The surface this binder covers on a CHAT domain-containing protein from Catenulispora is a stretch of helix and the loops around it, where aromatic and aliphatic side chains lie among charged ones.

The target sequence: MILSVCRDDLKGTWEVAKCSLHAHPDVFHSAHLVFESEVPMLGVNEDLYVIAHGASIGDEGKPVIGDAHDALYLDAPTFWENVKNIFPEGYQASVYVSACESADPGPGLDFSFTEMFAVYVKSERSVNCRVYGHKGSVGGEIPLPDEDLWIEADLA

The starting minibinder, 68 residues long: MRRYIVRLTDEDGRPYYFDLDAGRPMPADPDRDWGVSMTRAEFKRFPRLFLGDPANKNFRLEVEEVRQ

The two are predicted to dock like this:
């Protein structure tokens, strides 16, 4: 499943989600806007791909993802509150956060966006899930899981 | 130096503090602040300590990041 972190289907992140799904339907399976009324629950073994704009440090001094065109910026706890209901108990698949600097701690910060998000999902659903982010800039299609671009949030 | 204040509540809204020495949630006094101040290293290990016990299910996590 792909989640696009934007308010509507007119955004570049939504176009990336649709292009990625069409290119690799056997990897992604579906795409949804994060705020649509009925996002399906994930299967316990179903990977989640998040497509968003990202920054290692936002205006409030925290790592954020979202949509710069609508001034939508979510820190990890706020993003978790918006998506937690789609995660089943015992979730044991992987979350891939395709956003710029999602694996980078910002200046003076202890944790990246993906490290903070991993704390919430592992604590409230399962330690057996994995969360991946991206260093530096990301653009174009969502990288495949076997591409050597993903950085796992190591909490152990 | 940043600190992480961790608060747990069960599904009935009852407060719990995470005892880092015992490695488990403990019932808290709701009339007192039950937040546990953790270092970065402690907070990174918290999910493994917490979910390593199958009795520790269905807690809501709250984290407050502070400088001290």
């Amino acid at each position: 499943m792909i989640l696009s972190v934007c308010r509507d289907d007119l955004k570049g992140t939504w176009e990336v989600a649709k292009c990625s799904l069409h290119a690799h339907p056997d990897v992604f399976h579906s795409a949804h806007l994060v705020f649509e009324s009925e996002v399906p629950m994930l299967g316990v073994n179903e990977d989640l791909y998040v497509i968003a704009h990202g920054a290692s440090i936002g205006d409030e001094g925290k790592p954020v993802i979202g949509d710069a065109h609508d001034a939508l910026y979510l820190d990890a706890p706020t993003f978790w509150e918006n998506v937690k209901n789609i995660f089943p108990e015992g979730y044991q698949a992987s979350v891939y956060v395709s956003a710029c600097e999602s694996a980078d701690p910002g200046p003076g910060l202890d944790f990246s966006f993906t490290e903070m998000f991993a704390v919430y999902v592992k604590s409230e659903r399962s330690v057996n899930c994995r969360v991946y982010g991206h260093k530096g800039s990301v653009g174009g299609e969502i990288p495949l899981p076997d591409e050597d671009l993903w950085i796992e949030a190591d909490l152990a | 130096m940043r600190r992480y204040i961790v608060r747990l509540t069960d599904e009935d809204g009852r407060p719990y503090y995470f005892d880092l020495d015992a490695g488990r949630p403990m019932p808290a006094d709701p009339d007192r602040d039950w937040g546990v101040s953790m270092t970065r290293a402690e907070f990174k290990r918290f999910p493994r300590l917490f979910l390593g016990d199958p009795a520790n299910k269905n807690f809501r996590l709250e984290v407050e990041e502070v400088r001290q």

All structures and binding effects here are computed, and only experiments could confirm them.

The starting design has no reliably modelled position on the target, so round 1 makes R2I, L51Y, R60Y and L61E with no old contacts to compare. The variant underperforms in silico. It also lacks a dependable pose, leaving the drop unexplained, and is set aside.

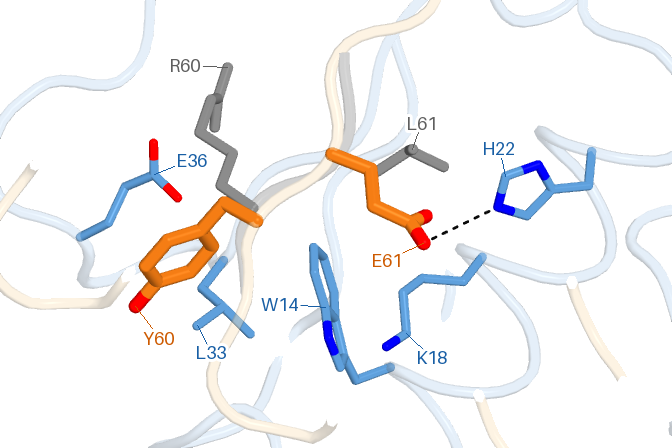
L61E and R60Y near target W14, K18 and H22, with the old binder overlaid on the new pose, old side chains gray, new ones orange and target residues blue. Only one of the repeated predictions is pictured each time, with dashes for its possible hydrogen bonds; only those that persist from model to model count as bonds in the text.

Round 2 applies R2M, R40K, L51V and N56P to the same unplaced start. The modelled interaction gets stronger, and this becomes the best design so far. A defined pose appears: on the binder's helix, K40 rests against target D110 and F111, and V51 meets target V127. M2, on the first strand, grazes target D110, while P56, in a loop, makes no lasting contact. The helix changes may help seat the binder, but no mutation can be credited alone.

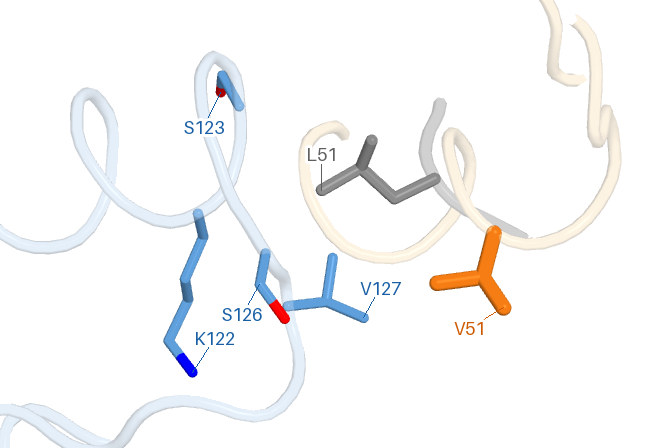
L51V beside target K122, S123 and V127.

Round 3 tries V51A, N58E, F59V and R60A. V51 leans on target V127, N58 and F59 brush target E89 and E124 respectively, and R60 sits near the like-charged target K84. The set is predicted to destabilize the complex severely. No clear pose survives, so the packing lost with these side chains may outweigh any relief of repulsion.

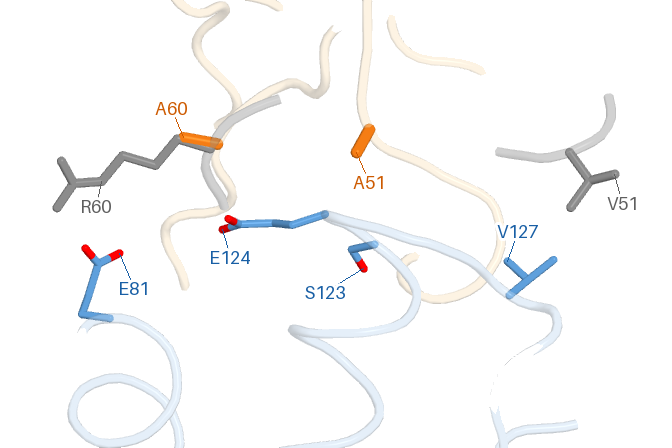
R60A and V51A overlaid on the earlier pose, near target E81, E124 and V127.

Round 4 brings F46L, P47D, N58H and F59N. Helix residues F46 and P47 both lie against target V119, with P47 also reaching target K122, while the loop pair makes only glancing contact. The predicted effect is strongly negative. The binder loses its placement, possibly because aspartate is costly to bury beside a hydrophobic valine.

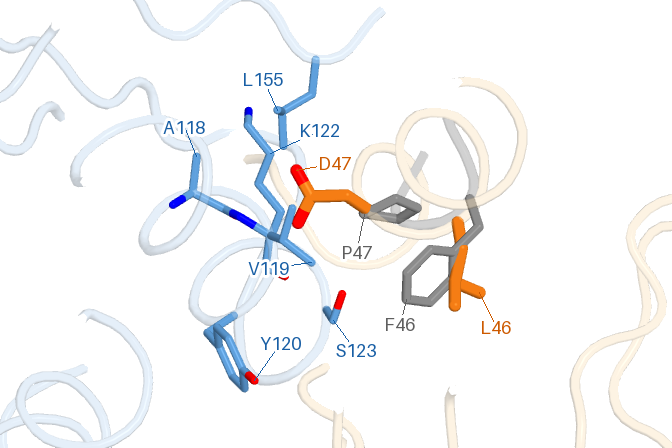
P47D and F46L overlaid on the earlier pose, near target V119 and K122.

In round 5, M2Y replaces the methionine that grazes target D110. Predicted binding is essentially unchanged, and methionine stays. The tyrosine skims target G108, L109 and D110, apparently too lightly to matter.

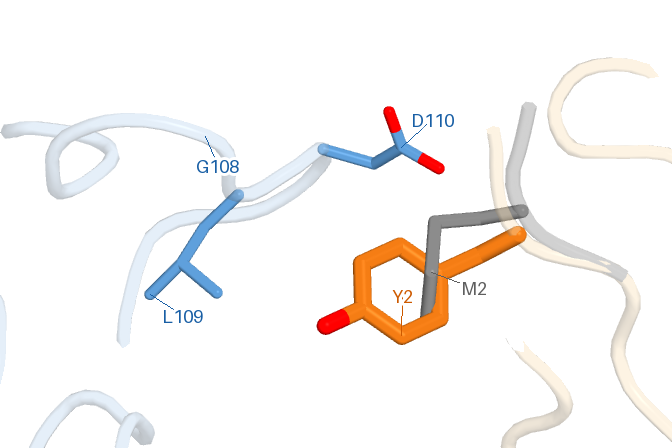
M2Y beside target G108, L109 and D110.

Round 6 combines F43Y, F46W and R60K. On the binder's helix, F43 nestles among target F111, M116 and V119, and F46 shares that valine; R60 lies near target K84. The variant is predicted to bind far worse. It cannot be placed with confidence, perhaps because this greasy patch has no room for an added hydroxyl or a larger ring.

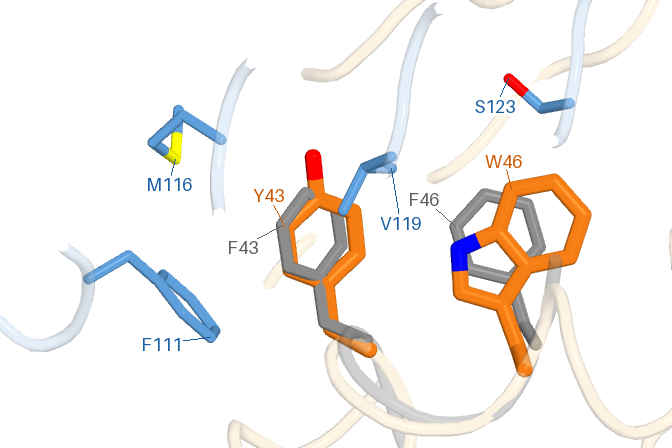
F43Y and F46W with target F111, M116 and V119.

Round 7 makes K44N, F50H and E65D. K44 lies along target F111 and L155, F50 touches target S123, and E65 forms a salt bridge with target K62. The modelled interaction gets much weaker, and the pose becomes uncertain. Each replacement is smaller, so lost reach is a plausible cause.

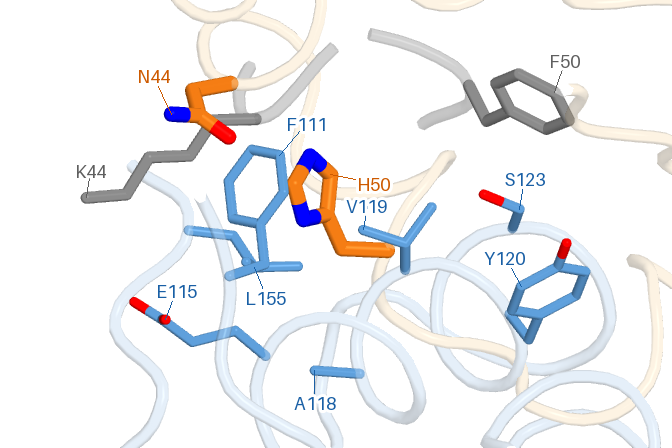
K44N and F50H overlaid on the earlier pose, near target F111, S123 and L155.

Round 8 introduces F43T, F50Y, F59L and L61F. F43 occupies the hydrophobic patch, F50 meets target S123 and F59 brushes target E124. L61, on the binder's last strand, contacts target V119, Y120 and E124, with a backbone hydrogen bond to the glutamate. This combination badly underperforms in silico and has no settled pose. Threonine may leave the patch underfilled, though the mutations cannot be separated here.

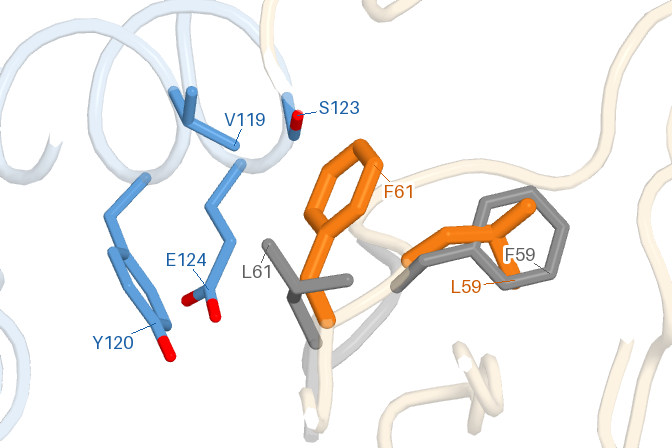
L61F and F59L overlaid on the earlier pose, near target V119, Y120 and E124.

Round 9 tests F43M alone, replacing the ring that sits among target F111, M116 and V119. It is predicted to destabilize the complex greatly, and no reliable pose remains. Methionine is hydrophobic too, so the site seems to need phenylalanine's flat, rigid, nonpolar ring, a reading consistent with the tyrosine and threonine variants.

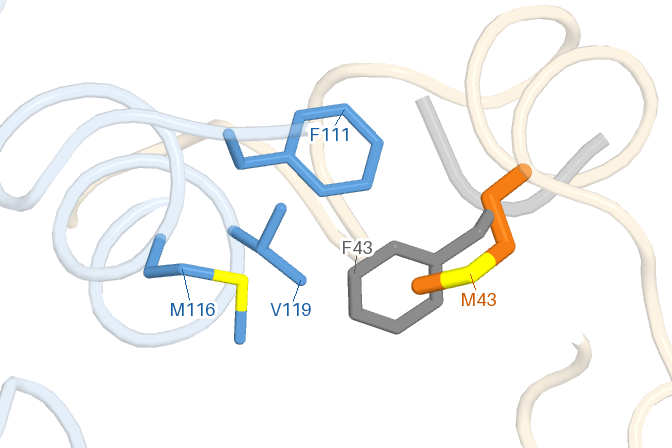
F43M overlaid on the earlier pose, among target F111, M116 and V119.

Round 10, still building on round 2, makes P47A, F59D and E62H. P47 presses on target V119 and K122, F59 brushes target E124, and E62 has no steady partner. The predicted effect is positive, and all three are carried forward.

The pose shifts. A47 meets target A156, while D59 and H62 lightly touch target E124 and Y120 respectively. Binder M2 gains packing against target L109, Y4 against target D110, and F43 against target L155. In exchange, F46 leaves target V119, L61 stops packing against target E124, and E65 loses its salt bridge. Alanine suits a helix better than proline and may permit this reseating, but it was not tested alone.

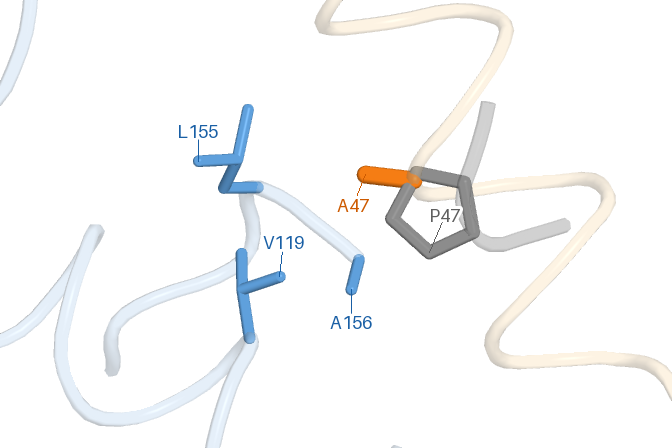
P47A near target V119, L155 and A156, with the old binder overlaid on the new pose.

Round 11 tries R48K, L61I, E65S and R67A. R48 grazes target L155, L61 rests on target V119 and Y120, E65 lies against target M116, and R67 hydrogen-bonds to the backbone of target P107. The variant is predicted to bind worse and is dropped. I61 keeps target Y120 and its backbone bond but loses the valine, S65 and A67 give up their predecessors' contacts, and V51 leaves target V127. Thinner contact along the last strand is the likely cost.

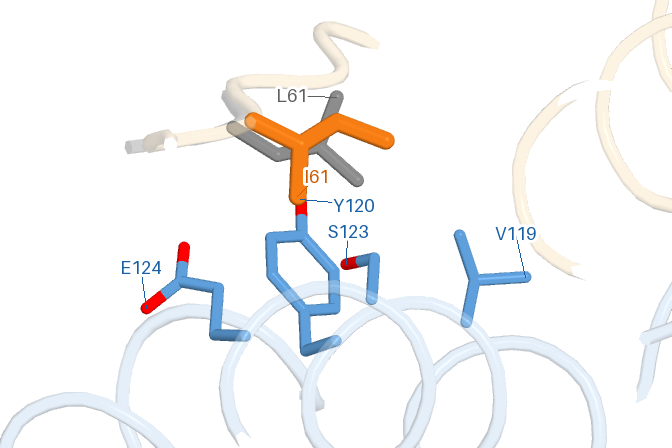
L61I beside target V119, Y120 and E124.

Round 12 makes K40R, N58K, R60A and L61Q. K40 sits against target D110 and F111, N58 grazes target E89, R60 now pairs with target E81, and L61 covers target V119 and Y120. The modelled interaction weakens sharply, leaving no trustworthy pose. Removing a salt bridge and putting a polar amide on hydrophobic surface could both contribute.

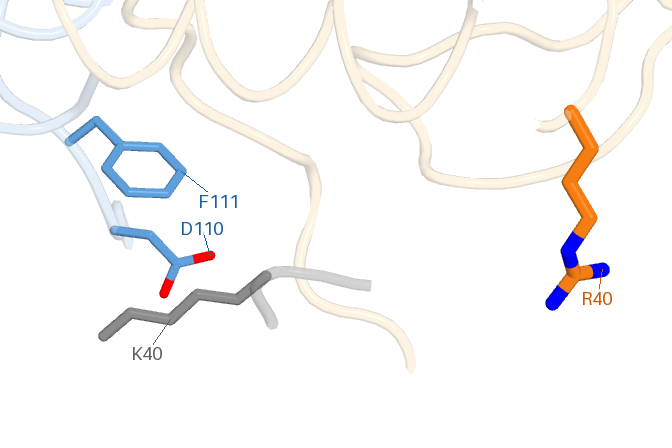
K40R overlaid on the earlier pose, near target D110 and F111.

In round 13, F50Y adds a hydroxyl to the ring resting on target S123. It outperforms the best design so far by a wide margin in silico and is kept. Y50 itself only skims the serine, while V51 trades target V127 for V119 and K44 loses target L155. A small repacking of the helix may be responsible, though the contacts do not explain so large a gain. The same mutation was part of round 8, with other companions and an earlier background, so a losing set need not condemn each member.

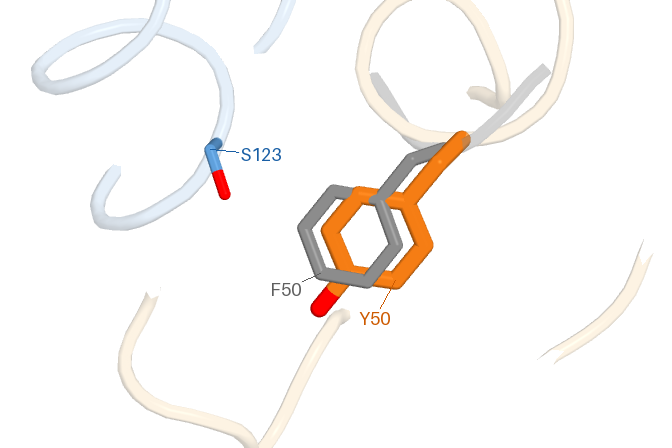
F50Y beside target S123.

Round 14 combines M2R, K40R and V51L. M2 touches target L109, K40 touches target D110, and V51 fits among target V119, K122 and S123. The predicted effect is heavily negative, even though R2 hydrogen-bonds to the backbone of target G108 and R40 gains a salt bridge with target D110. L51 reaches target V127 in place of V119, and the packing of M2 on target L109 and E65 on target M116 is gone. The new polar bonds may not repay that lost packing.

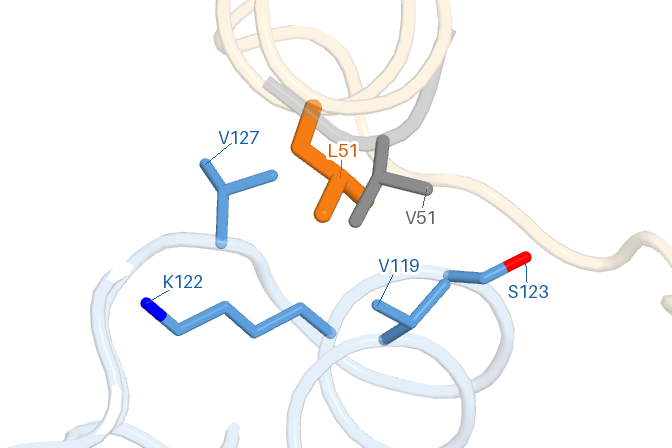
V51L among target V119, K122, S123 and V127.

Round 15 makes only Y4R, on the first strand, where tyrosine hydrogen-bonds to target D110 and lies against both it and target F111. The design is predicted to bind much worse, and its pose is no longer defined. Arginine could in principle pair with the aspartate, so the ring's fit probably matters more than opposite charge.

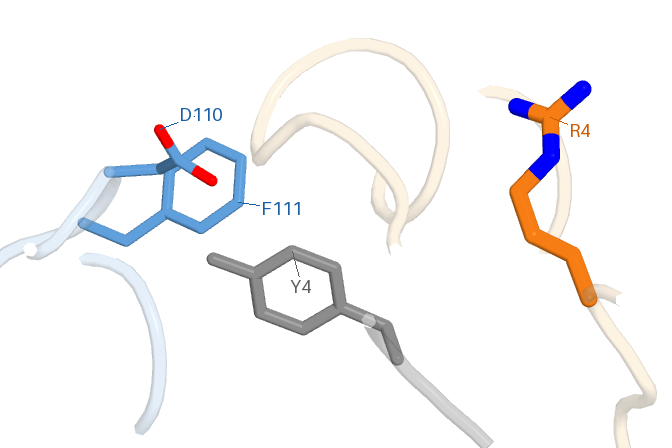
Y4R overlaid on the earlier pose, near target D110 and F111.

Round 16 joins R32E to K40R and V51L. Loop residue R32 has no steady target contact, K40 meets target D110, and V51 sits among target V119, K122 and S123. The modelled interaction gets weaker. Again R40 forms its salt bridge and L51 swaps target V119 for V127, suggesting that this pair is unfavorable. The steeper fall in round 14 may reflect M2R.

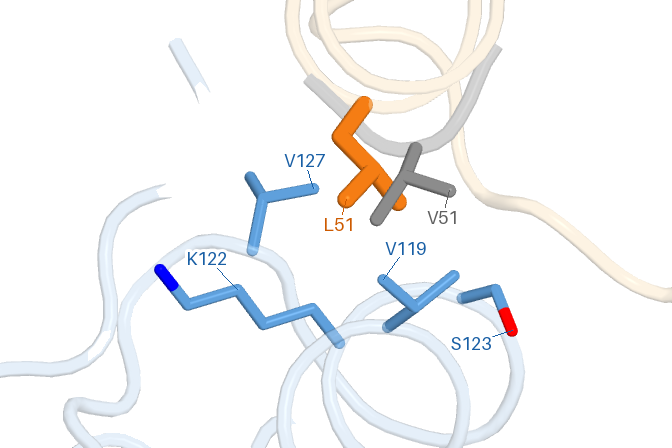
V51L with target V119, K122, S123 and V127.

The best design overall comes from round 13. It carries R2M, R40K, P47A, F50Y, L51V, N56P, F59D and E62H, has a confidently modelled interface, and is predicted to bind far better than the start.

Its sequence: MMRYIVRLTDEDGRPYYFDLDAGRPMPADPDRDWGVSMTKAEFKRFARLYVGDPAPKNDRLHVEEVRQ

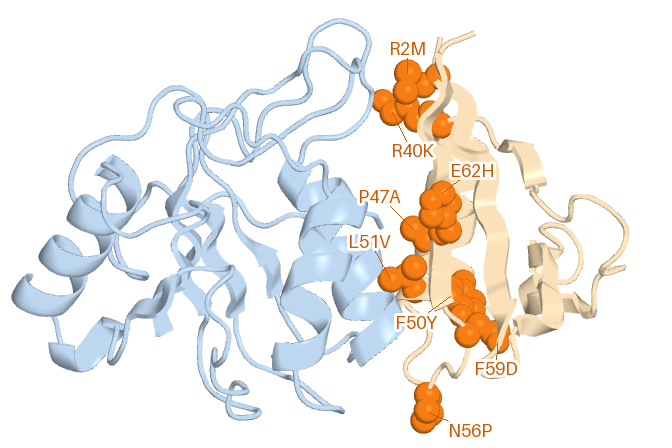
The final complex, with the target pale blue, the binder pale orange and side chains that differ from the start as orange spheres.

For this target, the predictions favor a binder helix that sets phenylalanine 43 into the patch of target F111, M116, V119 and L155. Around it they favor tyrosine at 50 and, on the evidence of grouped mutations, lysines at 40 and 44, alanine at 47 and a compact valine at 51. On the first strand, tyrosine 4 should meet target D110 and F111, with methionine 2 against target L109. On the last strand, leucine 61 and the never-mutated valine 63 supply hydrophobic packing and backbone hydrogen bonds around target Y120 and E124, while arginine 60 pairs with that glutamate.

The clearest things to avoid are methionine at 43 and arginine at 4, each of which removes a ring. Less certainly, the predictions also argue against resizing valine 51, replacing leucine 61, or giving up close packing to gain a salt bridge.